Biochemist: This site on a PAS fold-3 domain-containing protein sets greasy helical side chains beside polar and charged ones. How can an antibody Fv cover the first kind while satisfying the second?

Target: MNRVLNIRKVGFYCWDITNDRFYLDEICAEFFGISLKQAMQGISIFQMLEKVDIDHRNRVIETALLTLKAASFYDQEYAVRRSDGSILWVRTLGRYLVDEENIPFKRLGTMEEISPPDLRH

Starting Fv: VH: EVQLVQSGAEVKKPGSSVKVSCKASGYGFGILAFSWVRQAPGQGLEWMGVIRVDFDYTNYAQKFQGRVTITADESTSTAYMELSSLRSEDTAVYYCARGEGLSVNQLAYWGQGTLVTVSS VL: NFMLTQPHSVSESPGKTVTISCTRSSGSIGDGYVQWYQQRPGSAPTTVIYENTRRPSGVPDRFSGSIDSSSNSASLTISGLKTEDEADYYCQSYDDSTKKIVFGGGTKLTVL

Predicted starting complex, target first:
């Protein structure tokens, strides 16, 4: 089947902000080169950032902080650097759940592999 | 290599205030949460409160509400705890502590402690 | 609003096993993760168990944690006791309804 487009896999994640645990499904875990055991146990935002390409880390964390404060939609594209040296681009989308005082306590969303932005016409 | 380095011991008179500092190593100070815990001589650990640095979020134990103020300074990567209206029973070692990242429910890293002695 | 109750002291001989209990007064012990801290005299606490059962890197596997819903308690078990295990031990949990850390009263372990 040659015209099955490169349908990008979509994974699901949950960031438990109170405990600082990212829970990743099998697809998201594969994107980050993280074992399914670690992904199901949860990993911290620092552990996630360590996987992000160093040139993208500041933007990714600054946007996470800004969207968290505003409880606004998260939408970021960035490169992941795996331990074998390979690079994968992902788009991460998410929305925050807030309590009765509008304090965010979770972010739920998706991650999708994308083509590098400079390779799109 | 996480390090939390606290300011030195202090001797205070009743009725005064003390401000203890806690300098954190590494990057990402704004996405950290710091708790302050004290321990009076021969006594157990007593949680005083927490700050999430970039969220302007603080929460204090009821016992210290109105007397404790926890703040942070990102430019120096330093958290502070100020306790006012000191009494002799406030004599204790004061610790700063934090979990991983934004975590507020566990204390993975501890400062060395700061002895505050309140005497007349 | 809950309390965590620990025995004031426990003692046991080198090579033996000791268990330190941590009983939650209201709500379920399973509603929050339980940590255990070791504190030697003159030192800051250090974590020996986090998230009920996990050991930080560098903590010997003779330290183990468990929770028991029927007694509404957590336990720290230290097998193969050594004299260097003599310390104060604190359990700790988190009250999600008030957003506050709760410590147990502490247990002095003596290794005879």

Structural biologist: Every structure and binding verdict here comes from computation, not experiment. HC and LC mark the binder's heavy and light chains, and other residues are the target's. Numbering is sequential along each chain.

Biochemist: What follows from swapping HC tyrosine 27 to phenylalanine, glycine 28 to alanine and leucine 102 to glycine?

Structural biologist: Essentially unaltered predicted binding, so the start stays. HC residue 27 shifts from Phe46 to Ile61, and HC Ala28 meets Phe46. HC Gly102 loses Trp15 packing and a backbone hydrogen bond to Asp20, perhaps offset by new contacts elsewhere with Leu68 and Lys69.

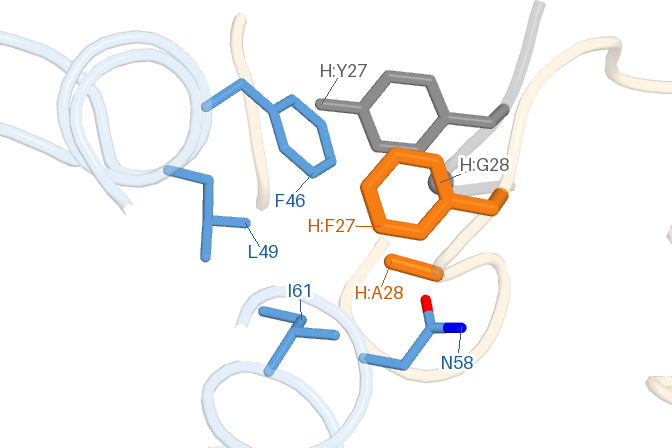
HC tyrosine 27 to phenylalanine and glycine 28 to alanine, with old side chains gray, new ones orange and target residues, including Phe46 and Ile61, blue. In every panel, a dashed line is a polar contact in that particular model; the text counts only contacts that most of the models share.

Biochemist: Does HC glutamate 100 to tyrosine, with glutamine 106 to glutamate, leave binding unchanged?

Structural biologist: No, predicted binding goes down. The original residues only graze Asp20, Ser44 and Arg21, and the variant cannot be placed reliably, so contacts don't explain it.

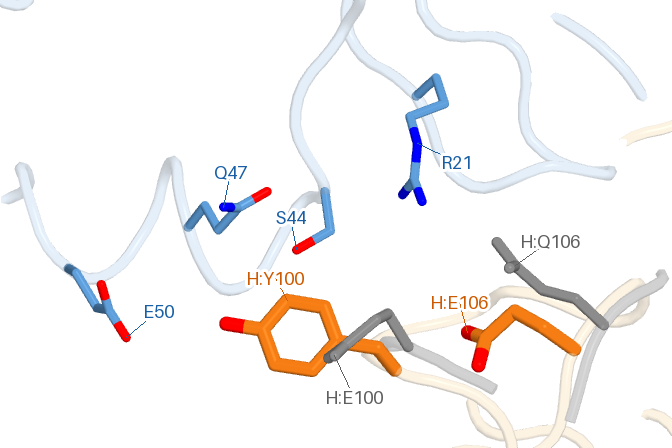
HC glutamate 100 to tyrosine and glutamine 106 to glutamate, near target Arg21 and Ser44.

Biochemist: Can you tell me whether HC leucine 102 to tyrosine improves or worsens binding?

Structural biologist: Worsens it, by prediction. Leucine rests against Trp15 while its backbone bonds to Asp20. Tyrosine yields no dependable structure; its rigid ring may fit poorly there.

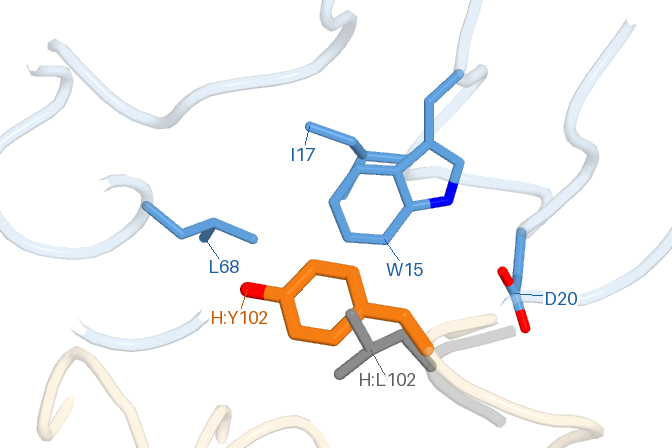
HC leucine 102 to tyrosine, near target Trp15 and Asp20.

Biochemist: Hypothetically, would HC glutamate 100 to arginine plus leucine 102 to arginine make binding worse or better?

Structural biologist: Worse, as modelled, with the binding geometry uncertain. Putting charge where leucine meets Trp15 could be costly, though either swap may be responsible.

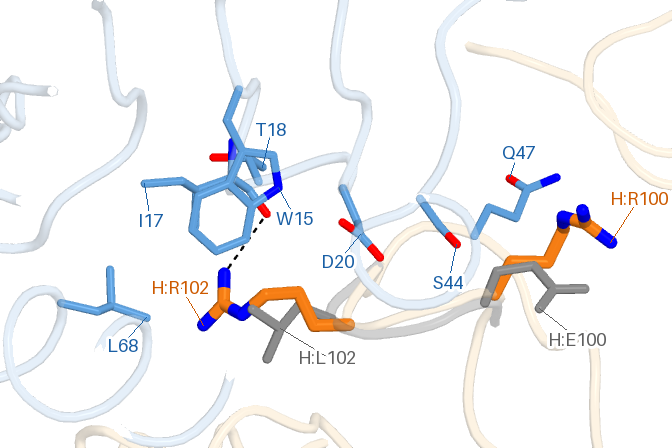
HC glutamate 100 and leucine 102 to arginine, near target Trp15, Asp20 and Ser44.

Biochemist: Summarise the effect of HC arginine 52 to valine, aspartate 54 to glutamine and leucine 102 to valine.

Structural biologist: Reduced predicted binding, without a trustworthy arrangement. The valines may forfeit HC Arg52's hydrogen bond to the Ile17 backbone and HC Leu102's reach to Trp15.

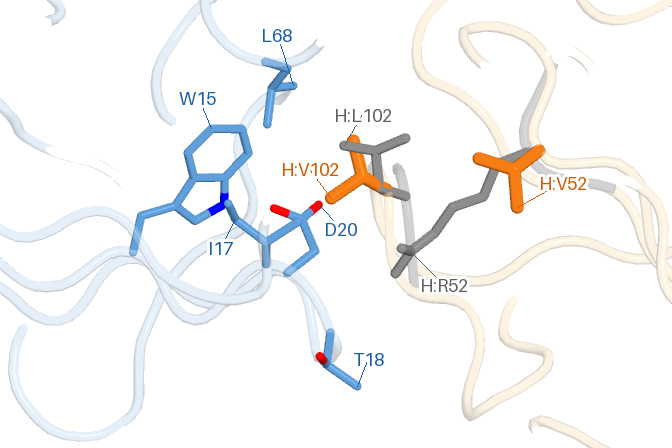
HC arginine 52 and leucine 102 to valine, near target Trp15 and Ile17.

Biochemist: Is binding unchanged by HC aspartate 54 to glycine with glycine 101 to arginine?

Structural biologist: No, it is expected to fall. HC Asp54 skims Leu65 and Lys69, and HC Gly101 skims Asp20 and Phe46. Arginine might crowd that spot, but its position is unresolved.

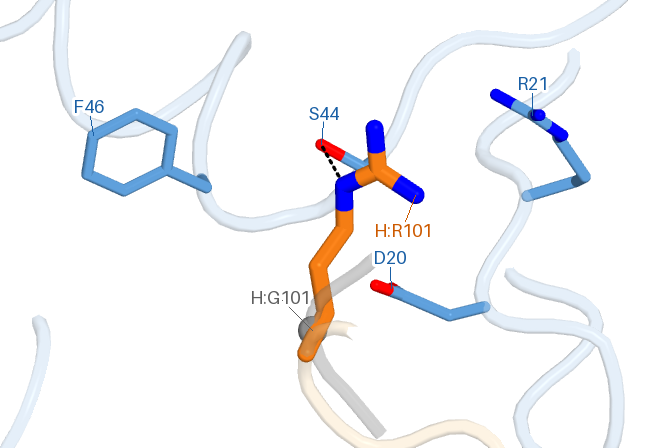
HC glycine 101 to arginine, near target Asp20 and Phe46.

Biochemist: Does HC serine 103 to tyrosine, with LC arginine 54 to serine, improve or worsen binding?

Structural biologist: Neither; the prediction looks neutral, and the start remains the best design so far. Tyrosine keeps serine's Asn19 contact. LC Arg54's packing against Gln41 and HC Asn105's bond to Asn19 disappear, while contacts with Leu68, Lys69 and Ile103 appear, possibly compensating.

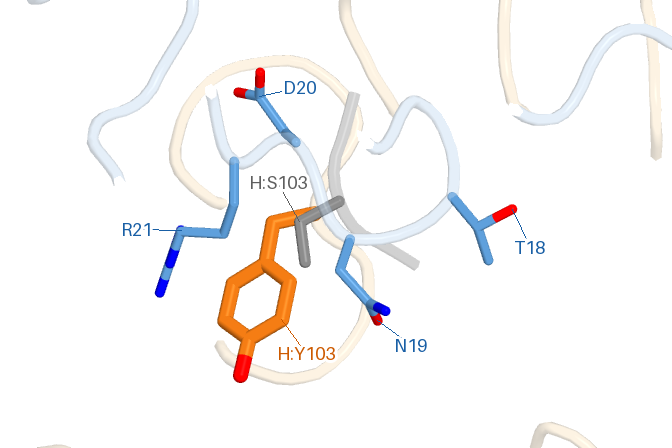
HC serine 103 to tyrosine, near target Asn19.

Biochemist: Would HC leucine 32 to isoleucine make binding worse or better?

Structural biologist: Better, as computed, so it carries forward. This position loses its Phe46 contact, but HC Phe55 gains Lys69 and HC Val104 gains Thr18. The altered branching may reseat the loops.

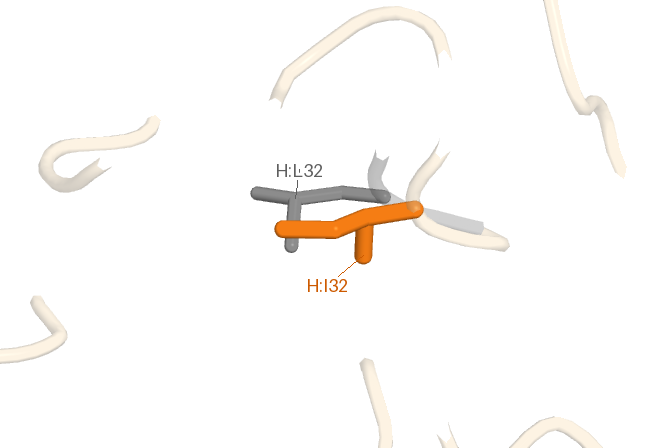
HC leucine 32 to isoleucine, with the old binder overlaid on the new pose and no target residue close enough to draw.

Biochemist: What is the consequence of HC isoleucine 31 to tryptophan with LC arginine 54 to lysine?

Structural biologist: About the same predicted binding, so neither is kept. Isoleucine touches Leu65 and Leu68; tryptophan covers Ile45, Ile61, Ala64 and Leu65, without evident net benefit. Lysine still leaves positive charge beside Arg21.

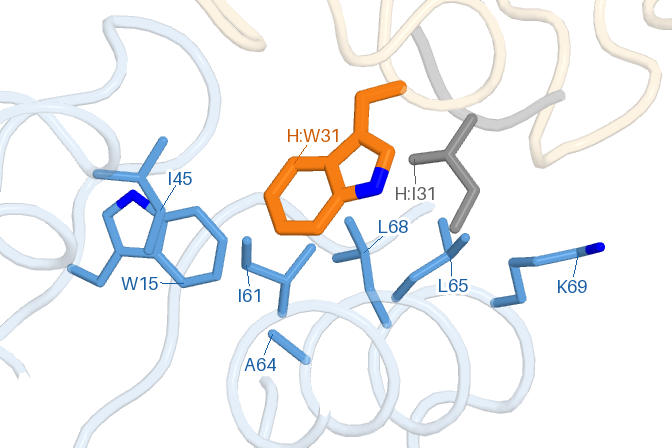
HC isoleucine 31 to tryptophan, near target Ile45, Ile61 and Leu65.

Biochemist: Does HC glycine 101 to alanine, with LC lysine 99 to tyrosine, leave binding unchanged?

Structural biologist: No, predicted binding drops sharply, and no reliable complex emerges. Tyrosine cannot keep lysine's salt bridge to Asp99, and even a methyl may crowd HC position 101.

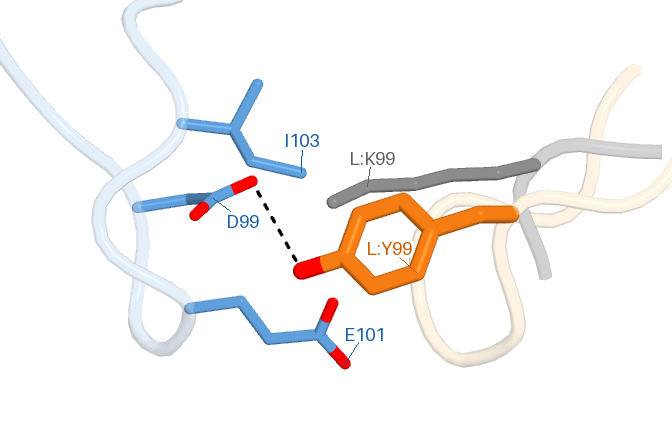
LC lysine 99 to tyrosine, near target Asp99 and Glu101.

Biochemist: Does HC glycine 101 to methionine with serine 103 to aspartate help or hurt?

Structural biologist: It hurts predicted binding greatly, leaving the placement uncertain. Glycine's small size or flexibility may matter, and replacing the serine against Asn19 could put negative charge near Asp20.

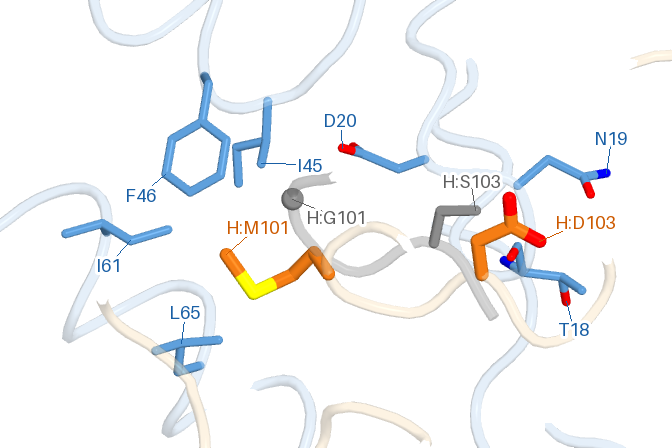
HC glycine 101 to methionine and serine 103 to aspartate, near target Asn19, Asp20 and Phe46.

Biochemist: Would HC tyrosine 27 to asparagine plus asparagine 105 to threonine be worse or better?

Structural biologist: Far better in the predictions, and both carry forward. HC Thr105 preserves the hydrogen bond to Asn19 and adds packing against Thr18. HC Asn27 gives up tyrosine's contacts with Asn58 and Ile61. Threonine's hydroxyl and methyl plausibly suit this polar edge, but neither swap is isolated.

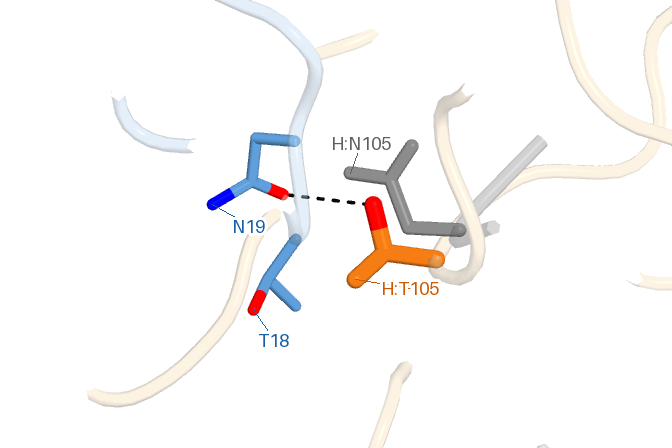
HC asparagine 105 to threonine, near target Thr18 and Asn19.

Biochemist: Summarise HC asparagine 27 to tyrosine with aspartate 54 to valine.

Structural biologist: Enhanced predicted binding, making this the best design so far. The restored tyrosine, unlike asparagine, lies against Phe46, Arg57 and Ile61 and hydrogen-bonds to Glu50. Valine keeps aspartate's Lys69 contact and adds Leu65 and Leu68, which probably prefer a nonpolar neighbour. HC Ile31 also shifts from Leu65 toward Ile45 and Phe46.

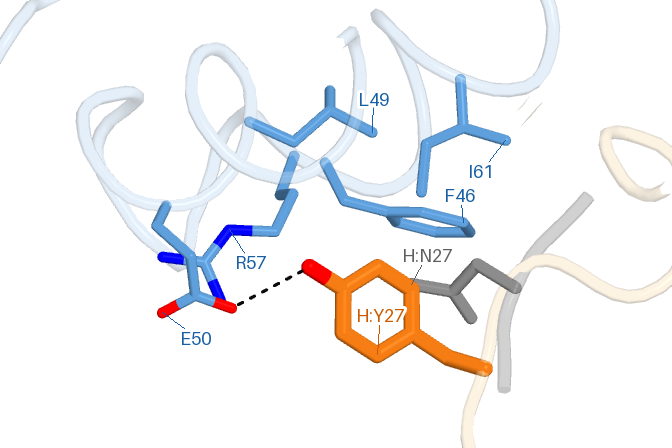
HC asparagine 27 to tyrosine, near target Phe46, Glu50 and Arg57, with the old binder overlaid on the new pose.

Biochemist: Do HC isoleucine 31 to phenylalanine, isoleucine 32 to leucine and leucine 102 to methionine leave binding unchanged?

Structural biologist: No, modelled binding goes up, and all are kept. HC Phe31 retains Ile45, Phe46 and Ile61 and adds Leu49, Ala64, Leu65 and Leu68. HC Met102 keeps Trp15 and Asp20 while reaching Ile17 and Leu68. HC residue 32 touches Phe46 either way. Fuller hydrophobic packing may outweigh LC Arg54's lost hydrogen bond to the Gln41 backbone.

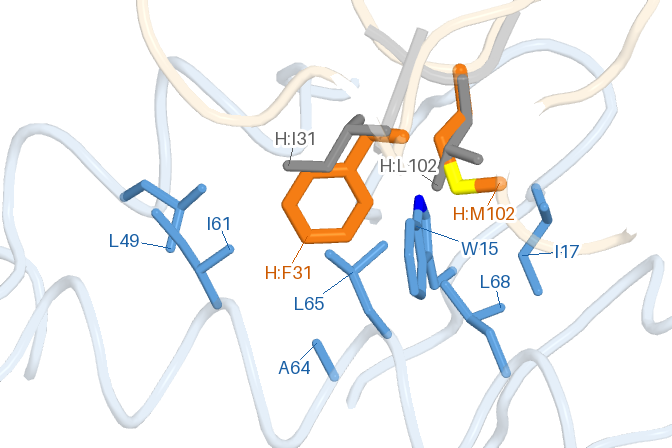
HC isoleucine 31 to phenylalanine and leucine 102 to methionine, near target Trp15, Ile61 and Leu68.

Biochemist: Which design is best overall?

Structural biologist: That one, predicted to bind far better than the start, with a confidently modelled interface. Its net changes are HC Phe31, Val54, Met102 and Thr105.

Final Fv: VH: EVQLVQSGAEVKKPGSSVKVSCKASGYGFGFLAFSWVRQAPGQGLEWMGVIRVVFDYTNYAQKFQGRVTITADESTSTAYMELSSLRSEDTAVYYCARGEGMSVTQLAYWGQGTLVTVSS VL: NFMLTQPHSVSESPGKTVTISCTRSSGSIGDGYVQWYQQRPGSAPTTVIYENTRRPSGVPDRFSGSIDSSSNSASLTISGLKTEDEADYYCQSYDDSTKKIVFGGGTKLTVL

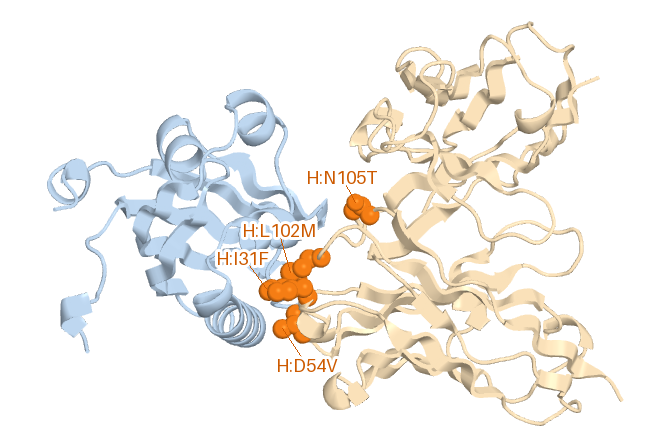
The whole final complex, target pale blue and binder pale orange, with side chains that differ from the start as orange spheres.

Biochemist: So what does this target want?

Structural biologist: The predictions favor hydrophobic cover across its helical face: aromatics at HC 27, 31 and 55, a compact nonpolar residue at HC 54, and a flexible, uncharged chain at HC 102 beside Trp15, its backbone bonded to Asp20. Around the edge, they favor threonine at HC 105 against Thr18 and Asn19, with salt bridges from LC Glu51 to Arg21 and from LC Lys99 to the target's acidic loop.

They disfavor tyrosine at HC 102. Arginine or valine there, and replacing HC Glu100 or especially HC Gly101, also look risky, though those warnings, like most of these preferences, rest on combined swaps.